Engineer: How does a binder cover exposed, oily helices while also suiting the charged side chains around them? That is the problem at this site on Alba, a DNA/RNA-binding protein from a Thermoplasmata archaeon.

The target is: MTPRGGDDRPEIAYRETPTGHPIVFIGQKPTMTYVFQLVAQLHSGAGAVIVKARGNAIGKAVDVVEVVRRRLLQGQVTIGPISIDTERLTNRDGRDANVSSITISVARTASEPAPPAPPK

The starting minibinder is: DEEEEAEELIRELERLLRKYPPEVREVARLMRALMKEDDEEKMYKLLDQLDEVARKHPRRGRHDIVKFAPLLGRLIAAGEDEDEIFDALMRAQ

Computed backbone of the complex, before any changes:
Amino acid sequence: MTPRGGDDRPEIAYRETPTGHPIVFIGQKPTMTYVFQLVAQLHSGAGAVIVKARGNAIGKAVDVVEVVRRRLLQGQVTIGPISIDTERLTNRDGRDANVSSITISVARTASEPAPPAPPK
Amino acid sequence: DEEEEAEELIRELERLLRKYPPEVREVARLMRALMKEDDEEKMYKLLDQLDEVARKHPRRGRHDIVKFAPLLGRLIAAGEDEDEIFDALMRAQ
């Protein structure tokens, strides 16, 4: 029996794979928590960040995106595709419930060339 | 690695608070208050105050907001106690 951990062989913990855009799921925390998380992801990423919410968190998701776009990073954020859907969830009773959802793609317009303005 | 990254974030936050004029301290105070605020109406009032600081200091105010917000987001993601960090930094003044 070994009273202390005797394995001194280092393990290479290499688990990071880029899988696409980071996702911020909107939950029960204060709105600004998600705002700061969204800003951090936009600052560190090269692509878009996906904001997702369900049910009564949908309004908060819109608030989060709009606070970042209009208050914190003015002129530096583009709203990309927005989708809404109905998701079917099985509740704890085993019964299905339909829940509305929103997905908002948000991107920084930092140093890359801006796309041409669309015609009116 | 998370502890080392958090230390670098804290050091960068220290530089921002120590080297910059009093409006940087006001931005930091408002950002700290925003982190704690659950009430949507009060949140927007704090955001209005932040916008006012940015308008009063057009060369520095916007840059301070852009620098502070991602640092706070990374500290939150790292699980750091933001209140304790702000308290320690403000006391070191």

Analyst: All structures and binding effects here come from assessing computed models, with nothing measured. Binder helices 2 to 4 cover target M32, F36, V39 and V67, while binder D48 and D51 form salt bridges with target R71.

Engineer: Binder Y44, in helix 3, hydrogen-bonds to target D63 and rests on V67. What is the net effect of Y44E?

Analyst: A predicted loss, so the parent stays. E44 pairs with target R70 and R71, which apparently fails to make up for the lost hydrogen bond and packing.

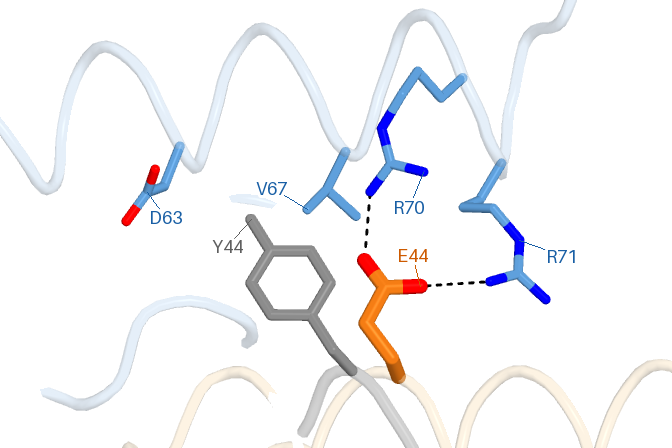
Y44E beside target D63, V67, R70 and R71, with the old side chain gray, the new orange and target residues blue. These views use one predicted model apiece and draw its polar contacts as dashes; the text follows the consensus of the predictions, so the two can differ.

Engineer: P70, in helix 4, touches target V39 and H43. Is binding better with P70A?

Analyst: Yes, it is predicted to be, and this candidate becomes the parent. A70 keeps only the H43 contact, so the benefit may come from alanine suiting a helix better.

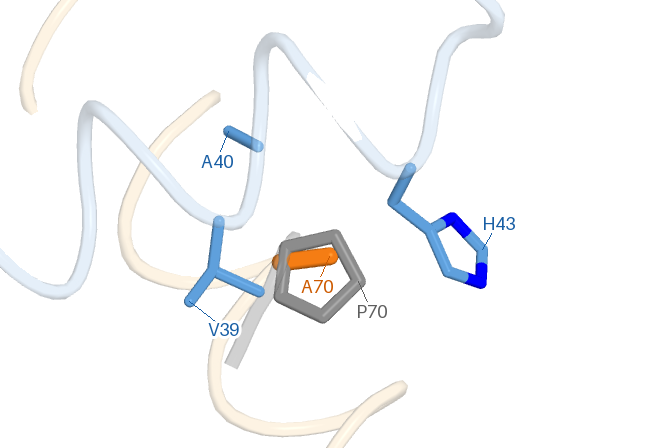
P70A near target V39, A40 and H43, with the old binder overlaid on the new pose.

Engineer: In helix 3, E40 sits near the like-charged target D63, and L47 against target M32 and V67. Do E40Q and L47M reduce affinity?

Analyst: No, predicted affinity holds, and the parent stays. Q40 removes the repulsion, while M47 trades target V67 for R71 and L72. The effects may be small or may cancel.

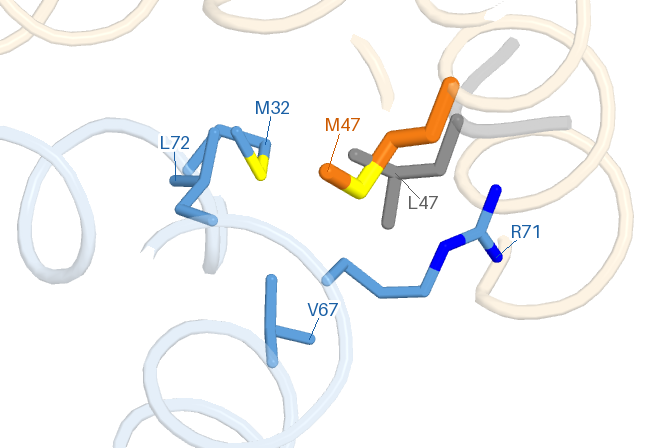
L47M among target M32, V67, R71 and L72.

Engineer: In this parent, Y44 touches only target V67. What's the verdict on Y44E here?

Analyst: Neutral in the prediction, so it isn't kept. E44 bridges to target R71. The exchange plausibly costs less now that tyrosine has no hydrogen bond to lose.

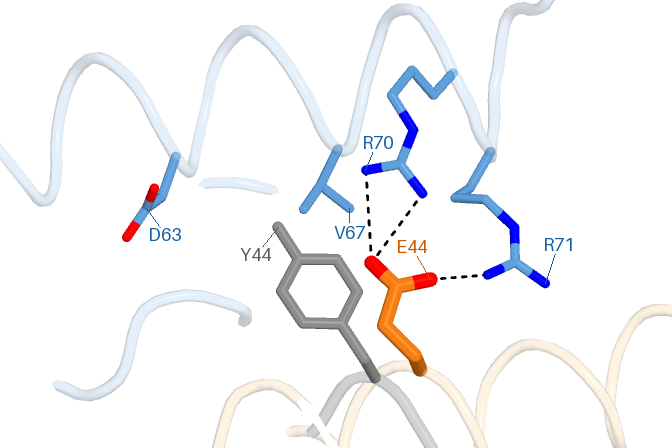
Y44E with target D63, V67, R70 and R71.

Engineer: M43 in helix 3 covers target T31 and M32, and A69 in helix 4 meets target F36. Is M43P with A69P better, worse or the same?

Analyst: Far worse, as modelled. The prolines still reach M32 and F36, but the binder shifts and helix 3 loses packing. Distorted helices are a likely cause, though neither edit can be blamed alone.

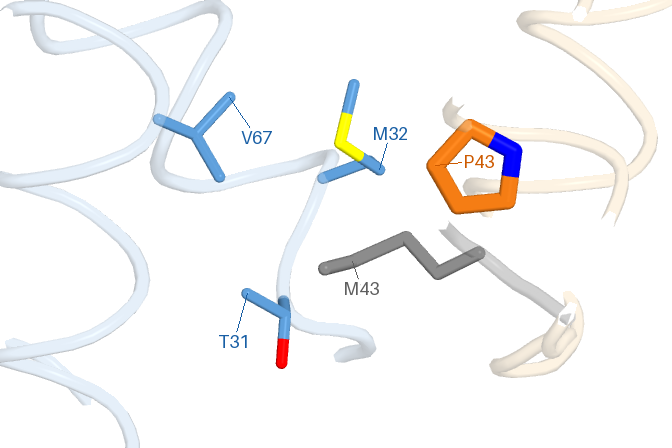
M43P near target T31, M32 and V67.

Engineer: L47 lies on target M32 and V67, and A70 on target H43. Do L47Q and A70N tighten or loosen binding?

Analyst: They loosen it greatly, by the look of the prediction. No reliable bound arrangement emerges, leaving no contacts to interpret. Burying polar amides may be costly.

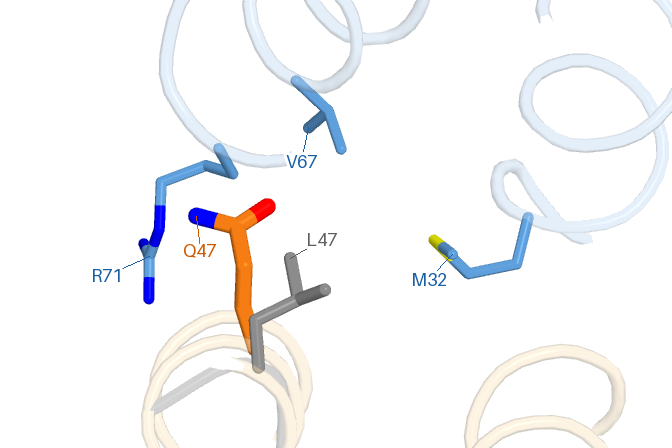
L47Q overlaid on the earlier pose, beside target M32, V67 and R71.

Engineer: E40 is near target D63, and A69 touches target F36. What is the net effect of E40P with A69I?

Analyst: A loss in computed binding. P40 makes no lasting contact, while I69 adds target V39 and L72. Crowding at 69 or backbone strain at 40 could outweigh that extra packing.

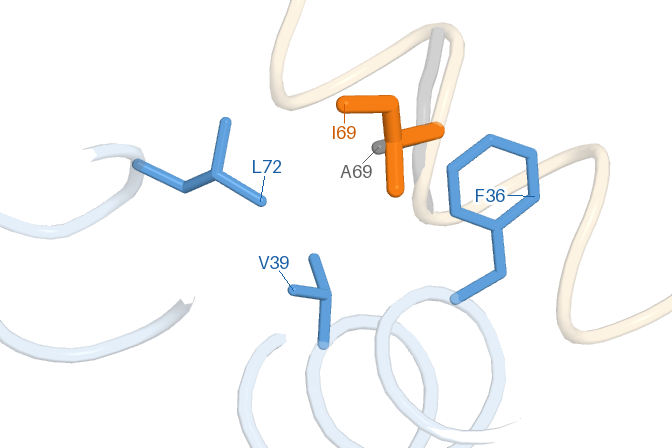
A69I against target F36, V39 and L72.

Engineer: Neither E12 in helix 1 nor A77 in helix 4 consistently reaches the target. Is binding better with E12Q and A77I?

Analyst: Yes, modelled binding improves, and both edits carry forward. I77 lies against target Q37 and Q41, binder I76 gains target T33, and binder E82 pairs with target K29. Q12 stays out of contact, so isoleucine's longer reach is the likelier explanation, though it isn't tested alone.

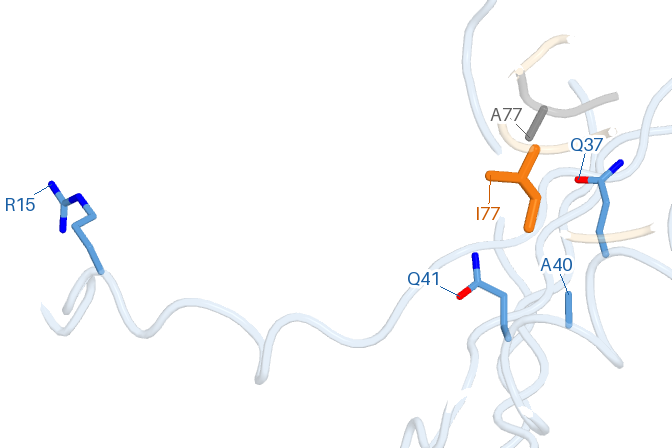
A77I with target R15, Q37, A40 and Q41.

Engineer: Binder loop residues E37 and D38 graze target P30. Do E37W and D38I reduce affinity?

Analyst: No, expected affinity is about unchanged, and the parent stands. W37 still only brushes P30, I38 finds no partner, and the salt bridge to target K29 disappears. Bulk here seems to bury little.

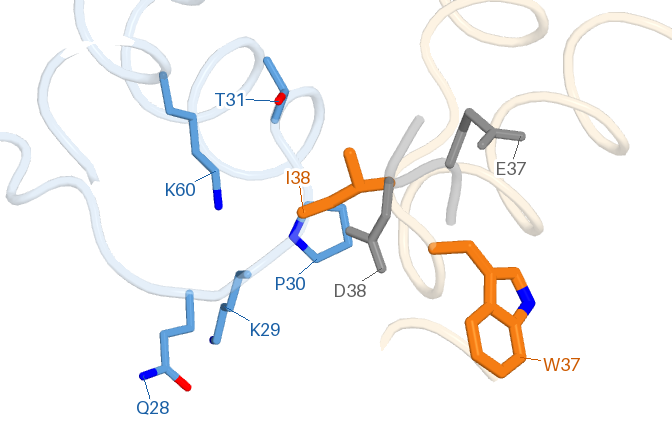
E37W and D38I near target Q28, K29, P30, T31 and K60.

Engineer: Y44 contacts target V67, and L47 now contacts target M32, V67 and R71. What's the verdict on Y44L with L47D?

Analyst: Neutral for predicted binding, so neither is kept. L44 loses contact, and D47 forms a salt bridge with target R71 as binder D48 loses its own. That pairing and new contacts elsewhere may offset the lost packing.

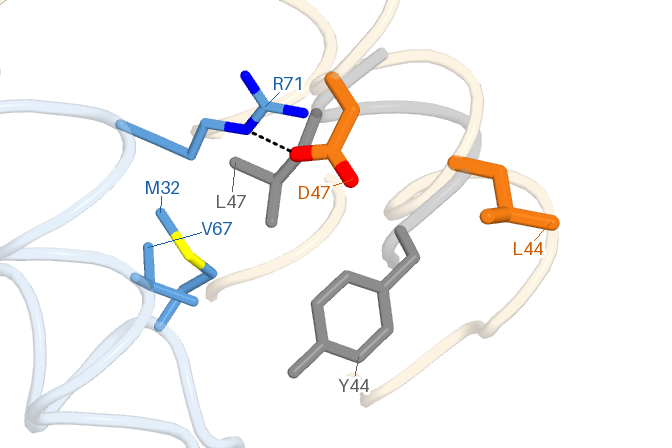
L47D and Y44L beside target M32, V67 and R71.

Engineer: R62, in helix 4, hydrogen-bonds to the backbone of target R71, and A69 meets target F36. How does R62Y with A69H compare with the parent?

Analyst: Predicted binding is far worse. Y62 loses hold of the target, while H69 presses on target F36, V39 and L72. The missing hydrogen bond, crowding at 69, or both could be responsible.

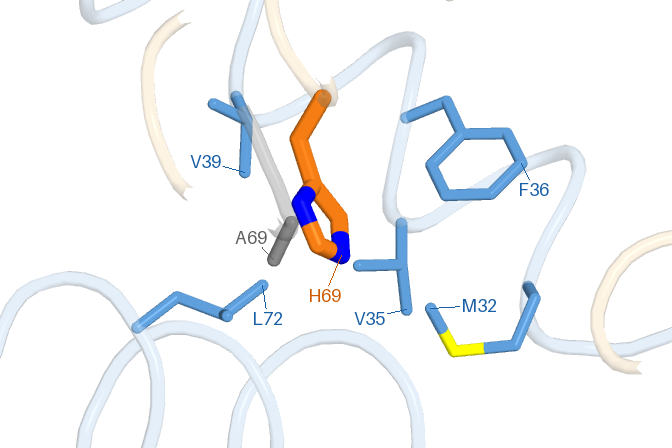
A69H among target M32, V35, F36, V39 and L72.

Engineer: M35 in helix 2 rests on target F36, and E82 in helix 5 pairs with target K29. Do M35L and E82Q tighten or loosen binding?

Analyst: Seemingly neither, in the model, so the parent remains. L35 adds target T33, while Q82 gives up the salt bridge, possibly an even trade.

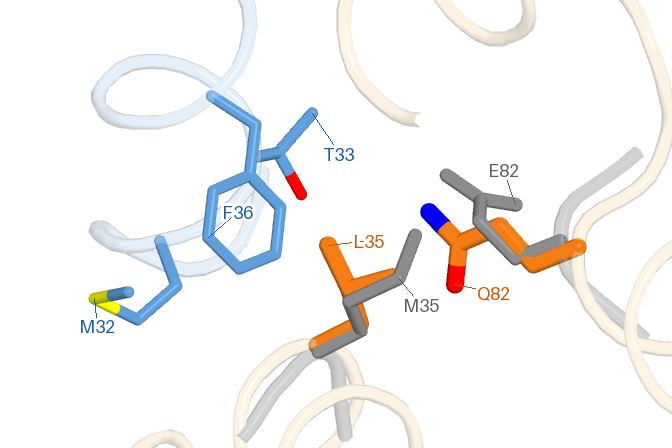
M35L and E82Q with target M32, T33 and F36, the old binder overlaid on the new pose.

Engineer: R62 holds the target R71 backbone, and G73, also in helix 4, skims target F36, Q37 and A40. What is the net effect of R62W with G73P?

Analyst: A large predicted loss. W62 swaps the hydrogen bond for contact with target L72, P73 meets target A40, and binder I76 loses its packing. Proline may disturb the helix, but its share can't be separated from tryptophan's.

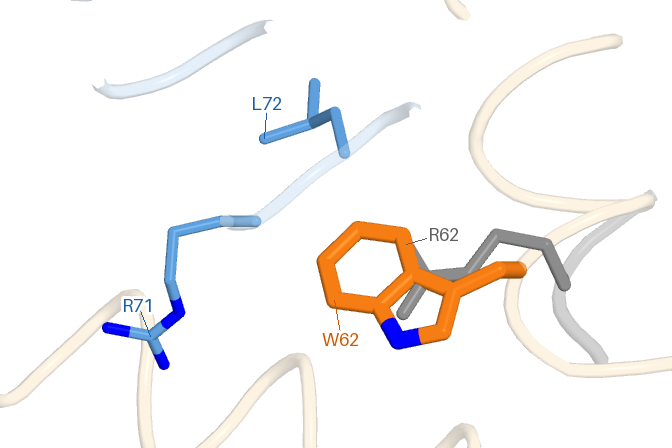
R62W near target R71 and L72, with the old binder overlaid on the new pose.

Engineer: E40 neighbours target D63, and I76 in helix 4 spans target T33, F36 and Q37. Is binding better with E40S and I76F?

Analyst: No, it is computed to be worse. S40 makes no stable contact, F76 retains only F36, and the bridge to target K29 goes. A flat ring may fit less well than branched isoleucine.

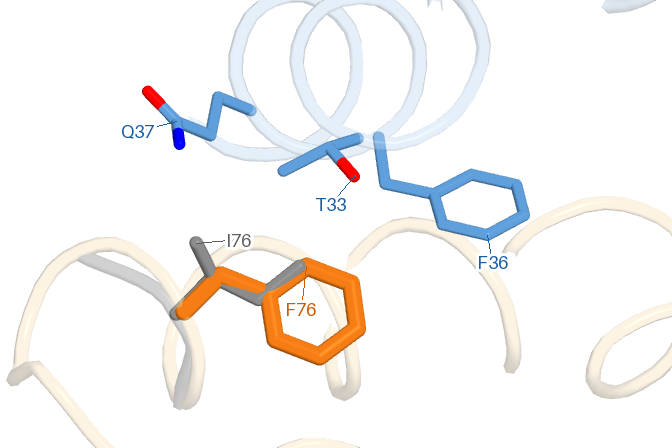
I76F beside target T33, F36 and Q37.

Engineer: Y44 touches target V67, while Q49, in the same helix, has no regular target partner. Do Y44E and Q49R reduce affinity?

Analyst: No, predicted affinity stays level, and neither is adopted. E44 pairs with target R70 and R71, perhaps balancing lost V67 packing, and R49 remains unengaged.

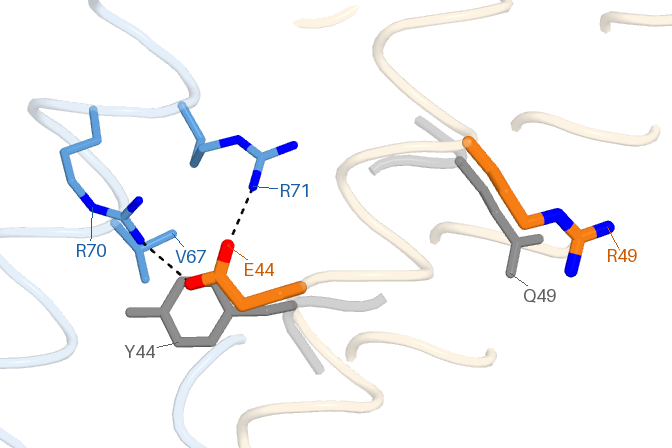
Y44E and Q49R with target V67, R70 and R71.

Engineer: And the verdict on Y44E alone, replacing that same ring on target V67?

Analyst: Neutral for modelled binding, so tyrosine stays. The same salt bridges form, suggesting that Q49R masks no real effect.

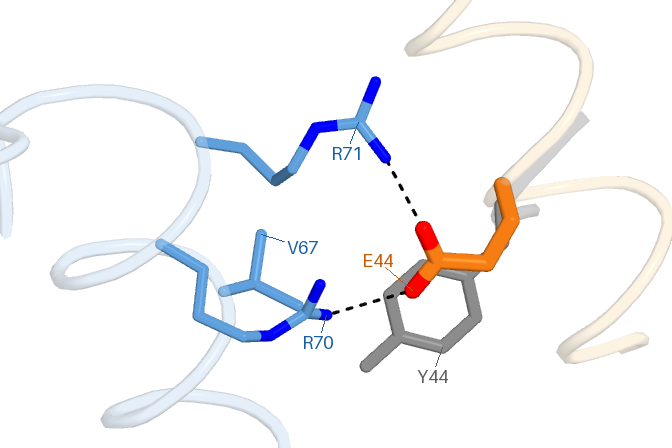
Y44E beside target V67, R70 and R71.

Engineer: M35 lies on target F36, and A78 in helix 4 has no persistent target contact. Is M35V with A78L better, worse or the same?

Analyst: Better, by prediction, and both are kept. V35 reaches target T33 as well as F36, while binder I76 releases T33 and binder L47 gains a backbone hydrogen bond to target R71. L78 stays off the target. Leucine at 35 reaches the same residues, so contacts don't fully explain the gain; valine's shape or support within the binder from L78 may matter.

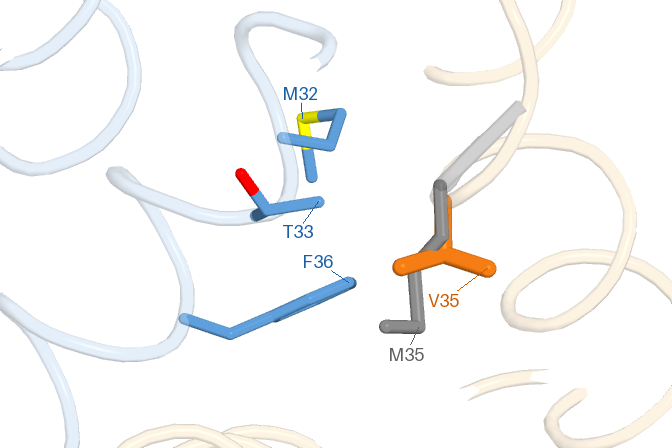
M35V near target M32, T33 and F36.

Engineer: Which candidate is best overall?

Analyst: This one, carrying E12Q, M35V, P70A, A77I and A78L. It is predicted to bind far better than the start, with a confidently modelled interface.

Its sequence is: DEEEEAEELIRQLERLLRKYPPEVREVARLMRALVKEDDEEKMYKLLDQLDEVARKHPRRGRHDIVKFAALLGRLIILGEDEDEIFDALMRAQ

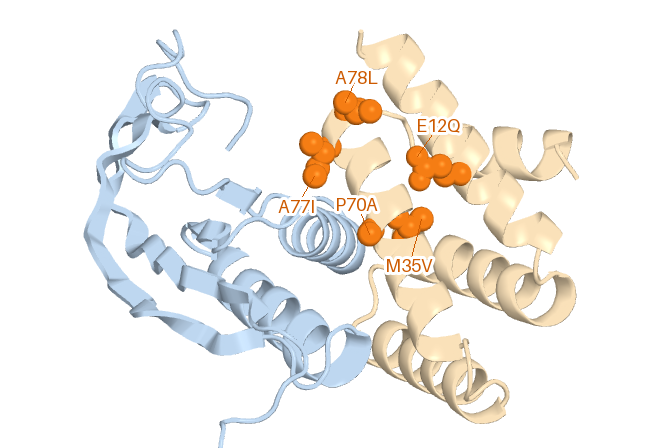
The final complex, with the target pale blue, the binder pale orange and side chains changed from the start as orange spheres.

Engineer: What does this target want from a binder?

Analyst: The predictions favor nonpolar cover for target F36 from binder M31, V35, A69, L72 and I76, and for target M32 from binder L34, M43 and L47. Along helix 4, they favor alanine over proline at 70 and, on the evidence of paired edits, small residues at 69 and 73 with isoleucines at 76 and 77.

Around that core, the favored design sets acidic D48 and D51 against target R71, bonds R62 to that residue's backbone, and pairs E82 with target K29. Adding salt bridges from binder position 44 brings no predicted gain, nor does any candidate that removes the charge at 40.

The predictions argue against new prolines in the contacting helices, aromatics at 62 or 76, bulk at 69, and amides at 47 and 70 together, though each of these warnings rests on paired edits.